Mutations in a minibinder against a Thiothrix DUF4402 domain-containing protein

The target is a DUF4402 domain-containing protein from Thiothrix, possibly a single domain of it.

Target sequence: MTTRIITVRTTMKTRLLIFSFIALSSSVVYADTDTATDTQTLSLTVPLVALIDVEDISPTFAFTAPTEAGQGFEDMEPPINNKPKIAISSNNSNAKLNAHIDTDLSTANIALQIEANGLCGATKTLSMTDKTLCTIGMTKTLGSEITIRAMPSSLGGMIPYGPHTANIIYTLTQN

Starting binder sequence: SYRLYREGGTLYIQVNENERFEVESAYLDDEFLVVSGYLIDKDGERTAQKAPVPKANIEVEPTAFLQ

A model of the two together, with the target as the first chain:
């Protein structure tokens, strides 16, 4: 390295060599580089979001009548409207989707299950007590599918004649 | 009331004097025991069934805890 320094020598070449750079000896590069910094604080407010919409369809289940004496209900017709879509908007990491039924179906030996596989992979048997289907957290989904299933709630028992109805009540909680 | 017991390493639920349920899998879901398996009639005919059975309807016999 021929040092260049800098010297500068003007001998010419060197002068220039220098020293375009060096002419910069006036040159701020080695002049003090003081930094002045000032800070401005920004404050943002994000509202709490808890929105839920369940597709307005009515699930229908029908058991297939037995064909021989001594048989119970072992089969069902294909269910109708048993896969509603749920849309959720939540900005809380602890948000939970809960559900319950408003009618005690156990007296009719009927159980309802929700499979939330399109949303959180949980399966829960419903009762009149509110149940956590899943902790969904922060999410924006426009129609995750859930599956509602009906089945007997007893082994080998009969289901009473007549219509059986219940409402499923969904709740999105963020506490 | 159902009786839950183990026989030959397999869990059974005695449904009535003529039928028992061979438990293939089970899990607890709050107040329910959700069972999957086969209902076995007096002639040995097997029918697949799944049911969420209230735990209050199940009496556990000591043999259910054997392995």
């Amino acid at each position: 390295m021929t040092t260049r320094i800098i010297t500068v020598r003007t001998t010419m070449k060197t002068r220039l060599l220098i020293f375009s750079f060096i002419a910069l000896s006036s040159s701020v590069v080695y002049a003090d580089t003081d930094t002045a910094t000032d800070t401005q604080t920004l404050s943002l407010t994000v509202p709490l979001v808890a929105l839920i919409d369940v597709e307005d369809i009515s699930p229908t289940f029908a058991f297939t009548a037995p064909t021989e004496a001594g048989q119970g209900f072992e089969d069902m017709e294909p269910p109708i409207n048993n896969k509603p879509k749920i849309a959720i908007s939540s900005n809380n990491s602890n948000a939970k989707l809960n559900a319950h039924i408003d009618t005690d179906l156990s007296t009719a030996n009927i159980a309802l299950q929700i499979e939330a596989n399109g949303l959180c992979g949980a399966t829960k048997t419903l009762s009149m007590t509110d149940k956590t289907l899943c902790t969904i957290g922060m999410t924006k989904t426009l129609g995750s599918e859930i599956t509602i299933r009906a089945m007997p709630s007893s082994l080998g028992g009969m289901i009473p004649y007549g219509p059986h109805t219940a409402n499923i009540i969904y709740t999105l909680t963020q506490n | 009331s159902y009786r839950l017991y183990r026989e030959g390493g397999t869990l059974y639920i005695q449904v009535n004097e003529n039928e028992r349920f061979e438990v293939e899998s089970a899990y607890l879901d709050d107040e329910f025991l959700v069972v999957s398996g086969y209902l076995i009639d007096k002639d040995g005919e097997r029918t697949a069934q799944k049911a969420p059975v209230p735990k209050a309807n199940i009496e556990v016999e000591p043999t259910a805890f054997l392995q």

All structures and binding effects here are computed rather than measured, and may be mistaken.

Step 1, D30E/A51E, scores below the starting design, which is the first baseline. The binder's loop residue D30 forms salt bridges with target K124 and K131, while A51, on strand 6, grazes target P152, S154 and L155. The variant has no reliable binding pose. Glutamate keeps the charge at 30 but may overreach the lysines, and at 51 it may crowd a close approach.

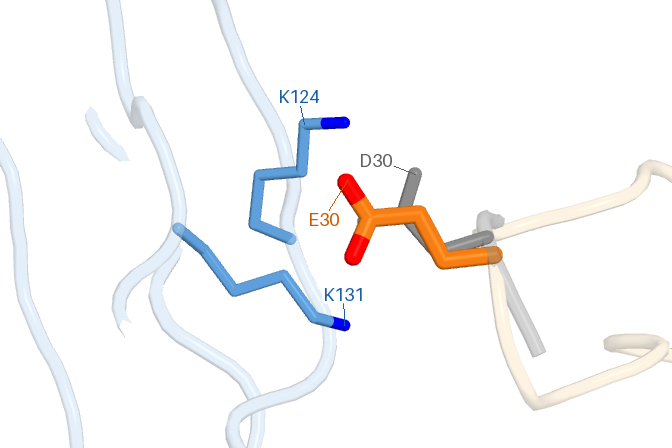
D30E overlaid on the baseline pose near target K124 and K131, with the old side chain gray, the new one orange and target residues blue. Throughout, dashed lines are the polar contacts of just the one model drawn; the text counts only contacts that most of the models share.

Step 2, F21G/D29E, is predicted to be harmful. On binder strand 3, F21 packs against target L155, and D29 makes a salt bridge with target K124 and hydrogen bonds to T125, including its backbone. The variant cannot be placed with confidence. Glycine removes a hydrophobic partner for the leucine, and the longer acid may miss the aspartate's hydrogen bonds.

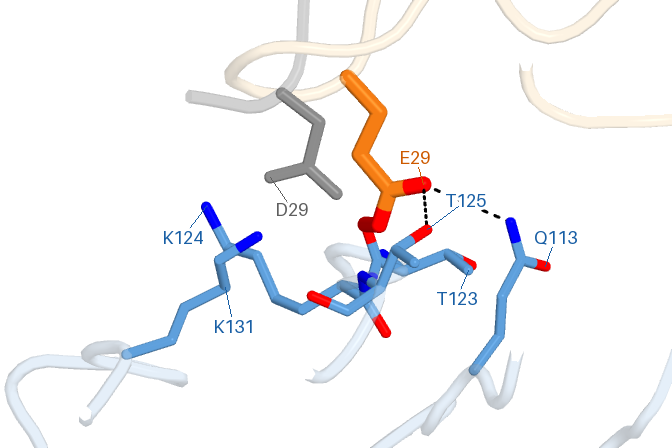
D29E with target Q113, T123, K124, T125 and K131.

In step 3, Y27R/E31L is expected to hurt binding. Binder Y27 only brushes target Q113 and T123, whereas E31 hydrogen-bonds to target S127 and pairs with K131. Leucine can do neither, and arginine adds positive charge near a lysine-bearing surface. Either could explain why no dependable pose emerges.

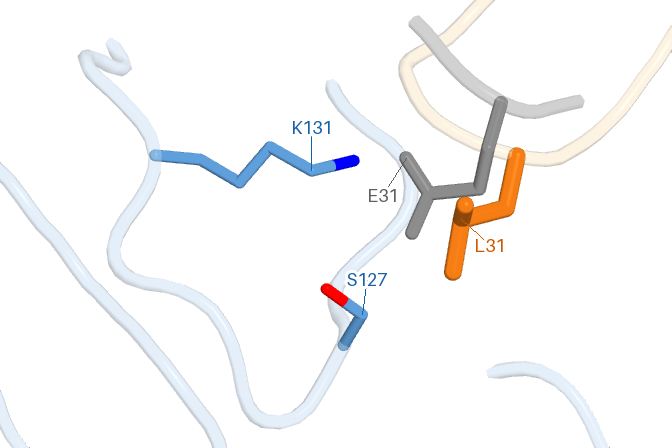
E31L overlaid on the baseline pose, with target S127 and K131.

Step 4, D29L/F32L, scores below the baseline. Leucine at 29 cannot supply the aspartate's charge or hydrogen bonds to target K124 and T125. Binder F32, on strand 4, lies against target T125 and S127, and leucine offers a smaller, less flat surface there. The variant's position on the target is uncertain.

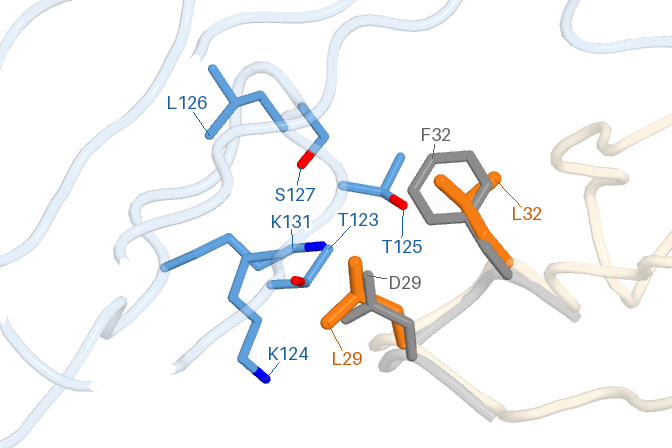
D29L/F32L overlaid on the baseline pose, with target T123 through S127 and K131.

Y2N/F32L, in step 5, is predicted to weaken binding and yields no trustworthy pose. The binder's loop residue Y2 hydrogen-bonds to the backbone of target L155, which the shorter asparagine may not reach. F32L again removes the ring from target T125 and S127, but with a second mutation present its own cost is unknown.

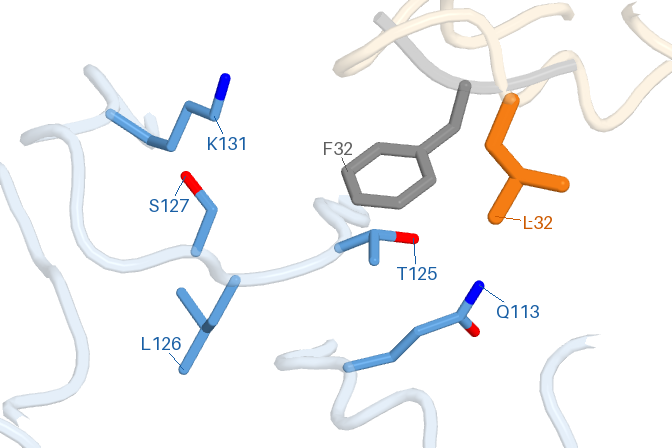
F32L with target Q113, T125, L126, S127 and K131.

Step 6 tries Y2F/F32I, which is expected to hurt. Phenylalanine keeps the ring at binder position 2 but lacks the hydroxyl that presumably bonds to the target L155 backbone. Branched isoleucine suits a strand, yet may cover target T125 and S127 less well than phenylalanine. No pose is firm enough to check either idea.

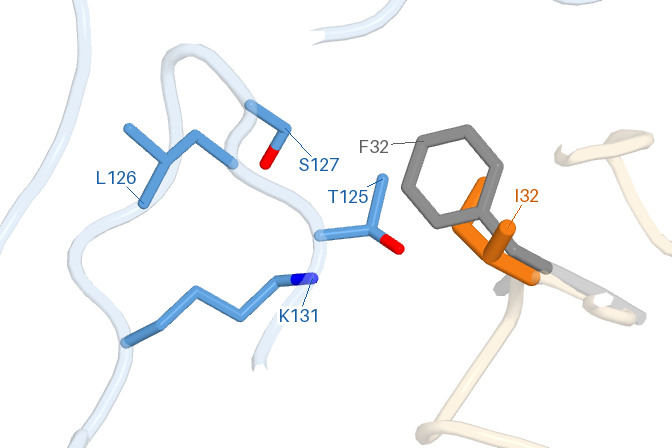
F32I overlaid on the baseline pose, with target T125, L126, S127 and K131.

Step 7, V35Y/V53K, scores below the baseline. Both binder valines, on strands 4 and 6, pack against target L155, as do I13, V15 and F21. The variant's docking is unresolved, perhaps because a bulky ring and a charge fit poorly in this hydrophobic cluster.

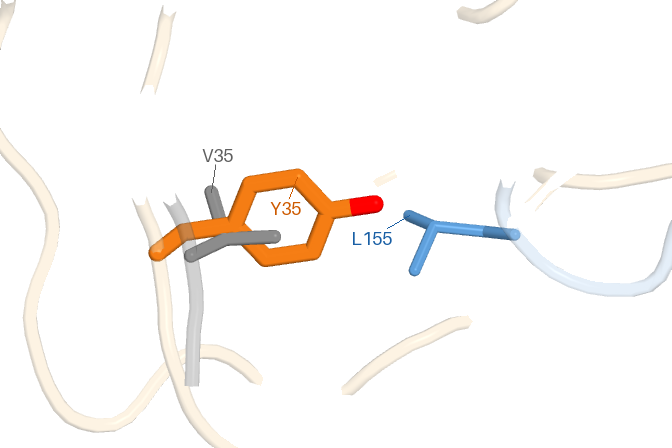
V35Y overlaid on the baseline pose, with target L155.

For step 8, V35A/T47S, the predicted effect is harmful. Both side chains shrink, leaving less surface where binder V35 meets target L155 and where T47, on strand 6, meets target E74. The lost packing may be why the variant has no convincing pose.

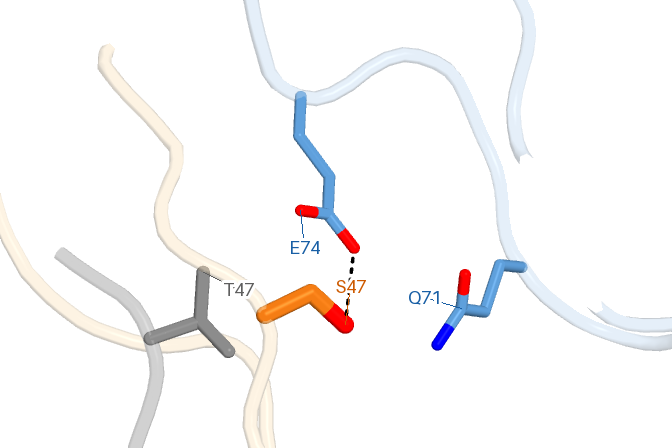
T47S with target Q71 and E74.

Step 9, P52L/T63S, is expected to hurt. Binder P52, on strand 6, rests against target A111, T125 and M151, while the loop residue T63 has no lasting contact. The variant is not reliably placed. Proline is the likelier loss, since leucine keeps the hydrophobic character but not the compact, rigid ring.

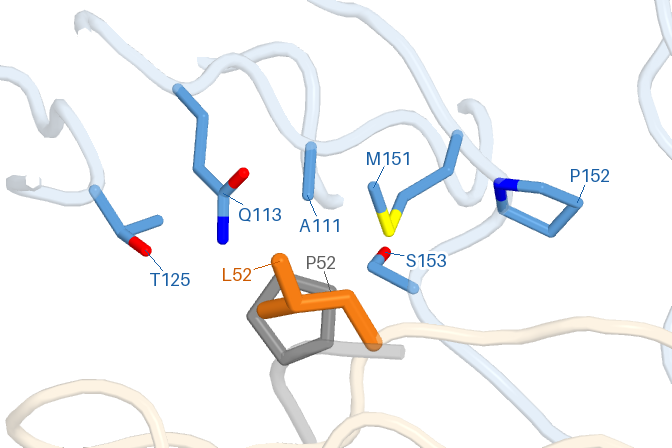
P52L with target A111, Q113, T125, M151, P152 and S153.

In step 10, E31K/V53D scores below the baseline. Binder position 31 now carries the same charge as its former partner, target K131, and an acid replaces the valine against target L155. Repulsion and a buried charge are both plausible causes, though no clear pose shows either.

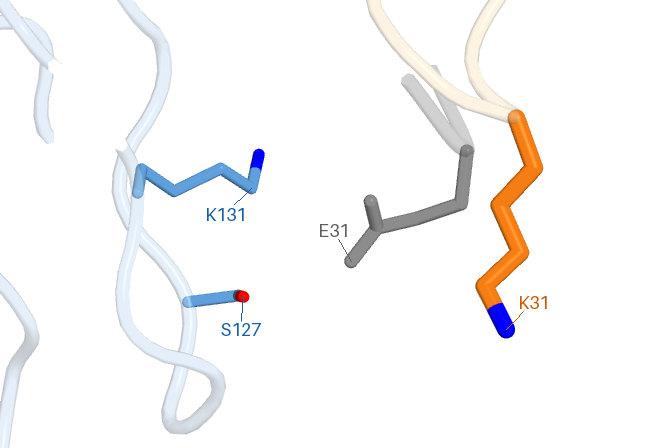
E31K overlaid on the baseline pose, with target S127 and K131.

Step 11, Y2A/F21W, is predicted to be harmful. Alanine has no side-chain group to hydrogen-bond with the target L155 backbone, and tryptophan enlarges the binder ring that packs on the same leucine. The binding mode becomes uncertain. With F21G also unfavorable, position 21 may need a particular size, although neither mutation is tested alone.

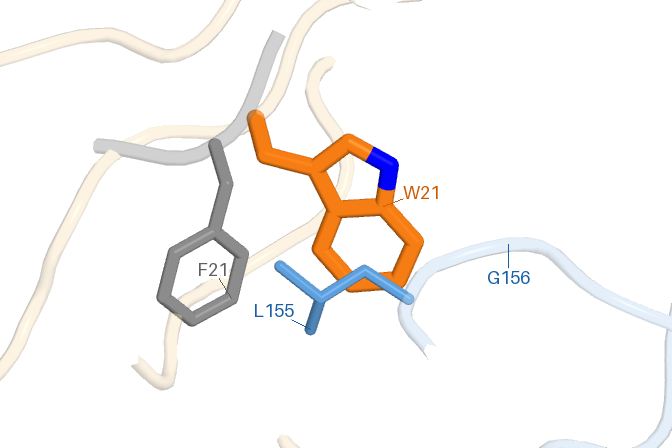
F21W overlaid on the baseline pose, with target L155 and G156.

F32T/P54T, in step 12, is expected to hurt and gives no credible pose. Threonine is much smaller and more polar than the binder phenylalanine covering target T125 and S127. Binder P54 hardly reaches target S153, but replacing it could loosen strand 6. The starting design remains the baseline.

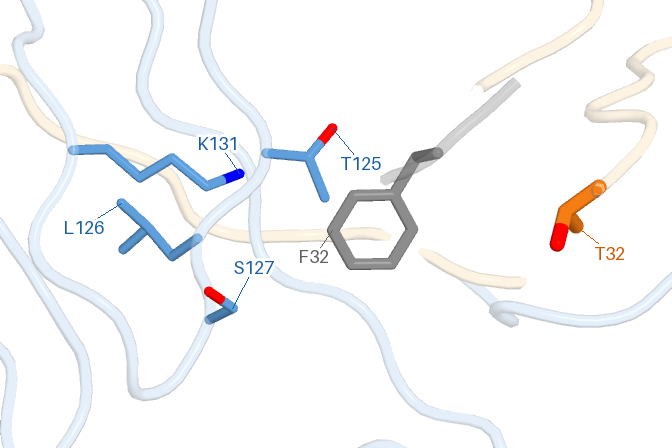
F32T overlaid on the baseline pose, with target T125, L126, S127 and K131.

Step 13, V60A/E61D, scores above the baseline and is carried forward. These binder loop positions make no steady contact with the target before or after being shortened. Elsewhere, binder P52 gains packing against target Q113. The effect may be indirect, and the contacts do not really explain it.

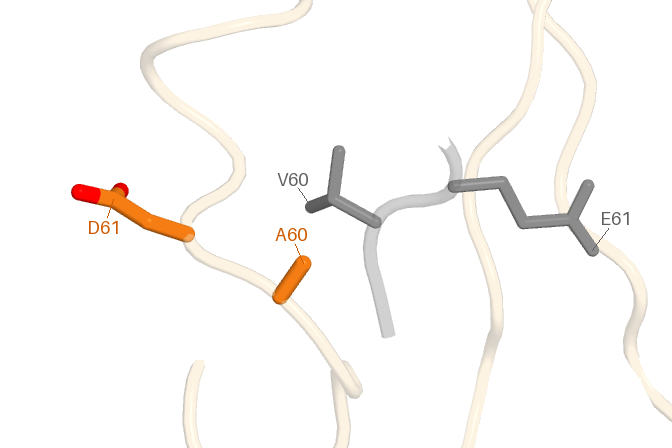
V60A/E61D, with no target residue near enough to draw.

Step 14, E31Y/L39R, scores far below the new baseline. Tyrosine at binder position 31 cannot keep the salt bridge to target K131, and arginine puts a long, charged side chain on strand 5, where L39 just grazes target G156. The pose is again unreliable. Leucine, lysine and tyrosine at 31 all appear in weaker-scoring variants, which suggests that the acid matters, though each comes with another mutation.

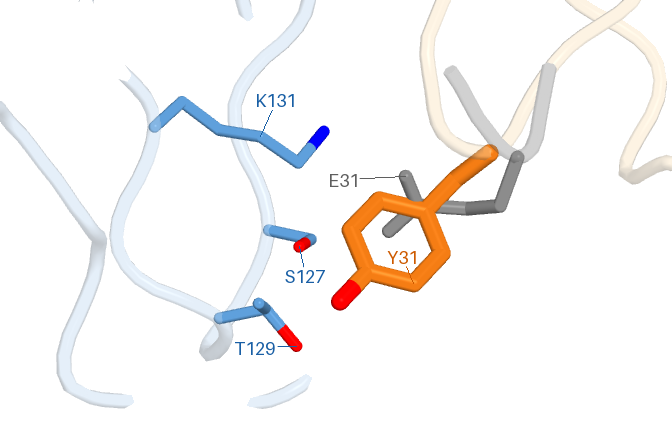
E31Y overlaid on the baseline pose, with target S127, T129 and K131.

In step 15, T47R/A56K is predicted to be very helpful, and it becomes the baseline. Where binder T47 only packs on target E74, R47 forms a salt bridge with it and packs against both E74 and Q71. Binder position 56, previously out of contact, now lightly touches target D104 and S106. Binder Y2, Q49 and A51 gain packing on target L155, E74 and S153, respectively, while V35 loses its packing on L155 and K50 on M151. A long, basic side chain suits the acidic E74 and is the likeliest source of the gain, but K56 may contribute.

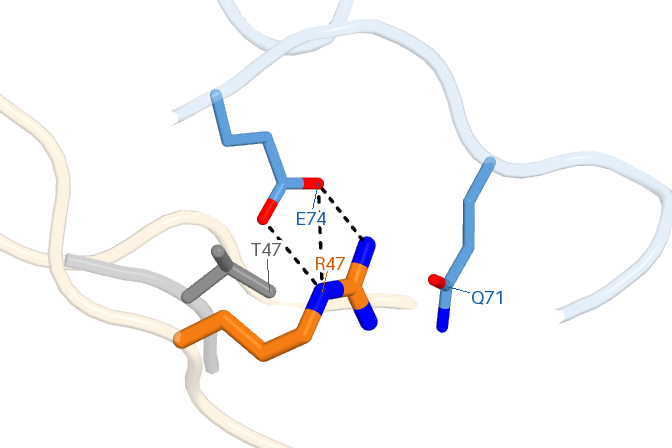
T47R with target Q71 and E74.

Step 16, D43N/P52I, is expected to hurt substantially and is not kept. Binder position 43 stays clear of the target. I52 retains the proline's packing on target A111, Q113, T125 and M151 and adds a backbone-to-backbone hydrogen bond with P152, and binder Y27 gains a hydrogen bond to Q113. However, binder E31 loses its bond to target S127, and A51 its packing on S153. These exchanges do not clearly account for so large a drop. As with P52L, the proline's rigidity may be missed, though D43N could also be responsible.

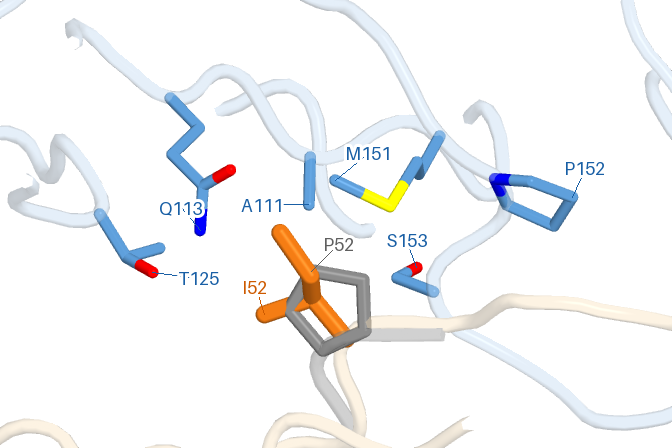
P52I with target A111, Q113, T125, M151, P152 and S153.

The best design is that of step 15, carrying T47R/A56K/V60A/E61D. It scores far above the start, and its interface is predicted with confidence.

Final binder sequence: SYRLYREGGTLYIQVNENERFEVESAYLDDEFLVVSGYLIDKDGERRAQKAPVPKKNIEADPTAFLQ

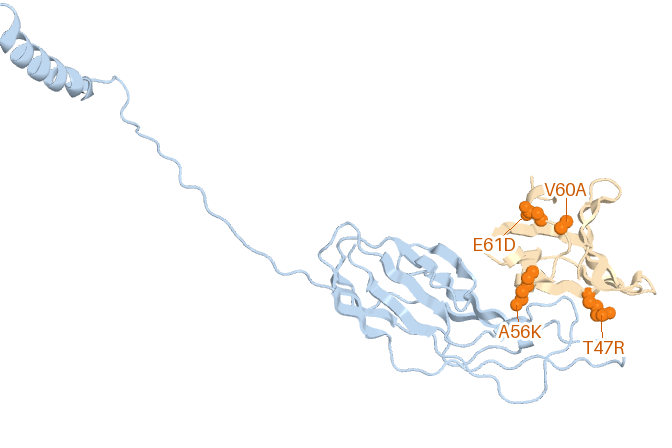
The whole final complex, with the target pale blue, the binder pale orange and side chains that differ from the start as orange spheres.

The predictions favor a binder that surrounds target L155 with hydrophobic side chains, here I13, V15, F21 and V53, while Y2 and Q49 hydrogen-bond to the backbone from S154 to G156. They favor the acids D29, D30 and E31 facing target K124 and K131, with hydrogen bonds to T125 and S127 and the ring of F32 alongside. On strand 6, they favor arginine at 47 against target E74 and proline at 52 against A111, Q113, T125 and M151, with A51 and P54 resting on S153.

The predictions disfavor removing, reversing or lengthening those acids, replacing Y2, F32 or P52, and putting charges or differently sized side chains around target L155. Because every step changes two positions, these preferences are inferred from pairs of mutations, and none is established for a single position.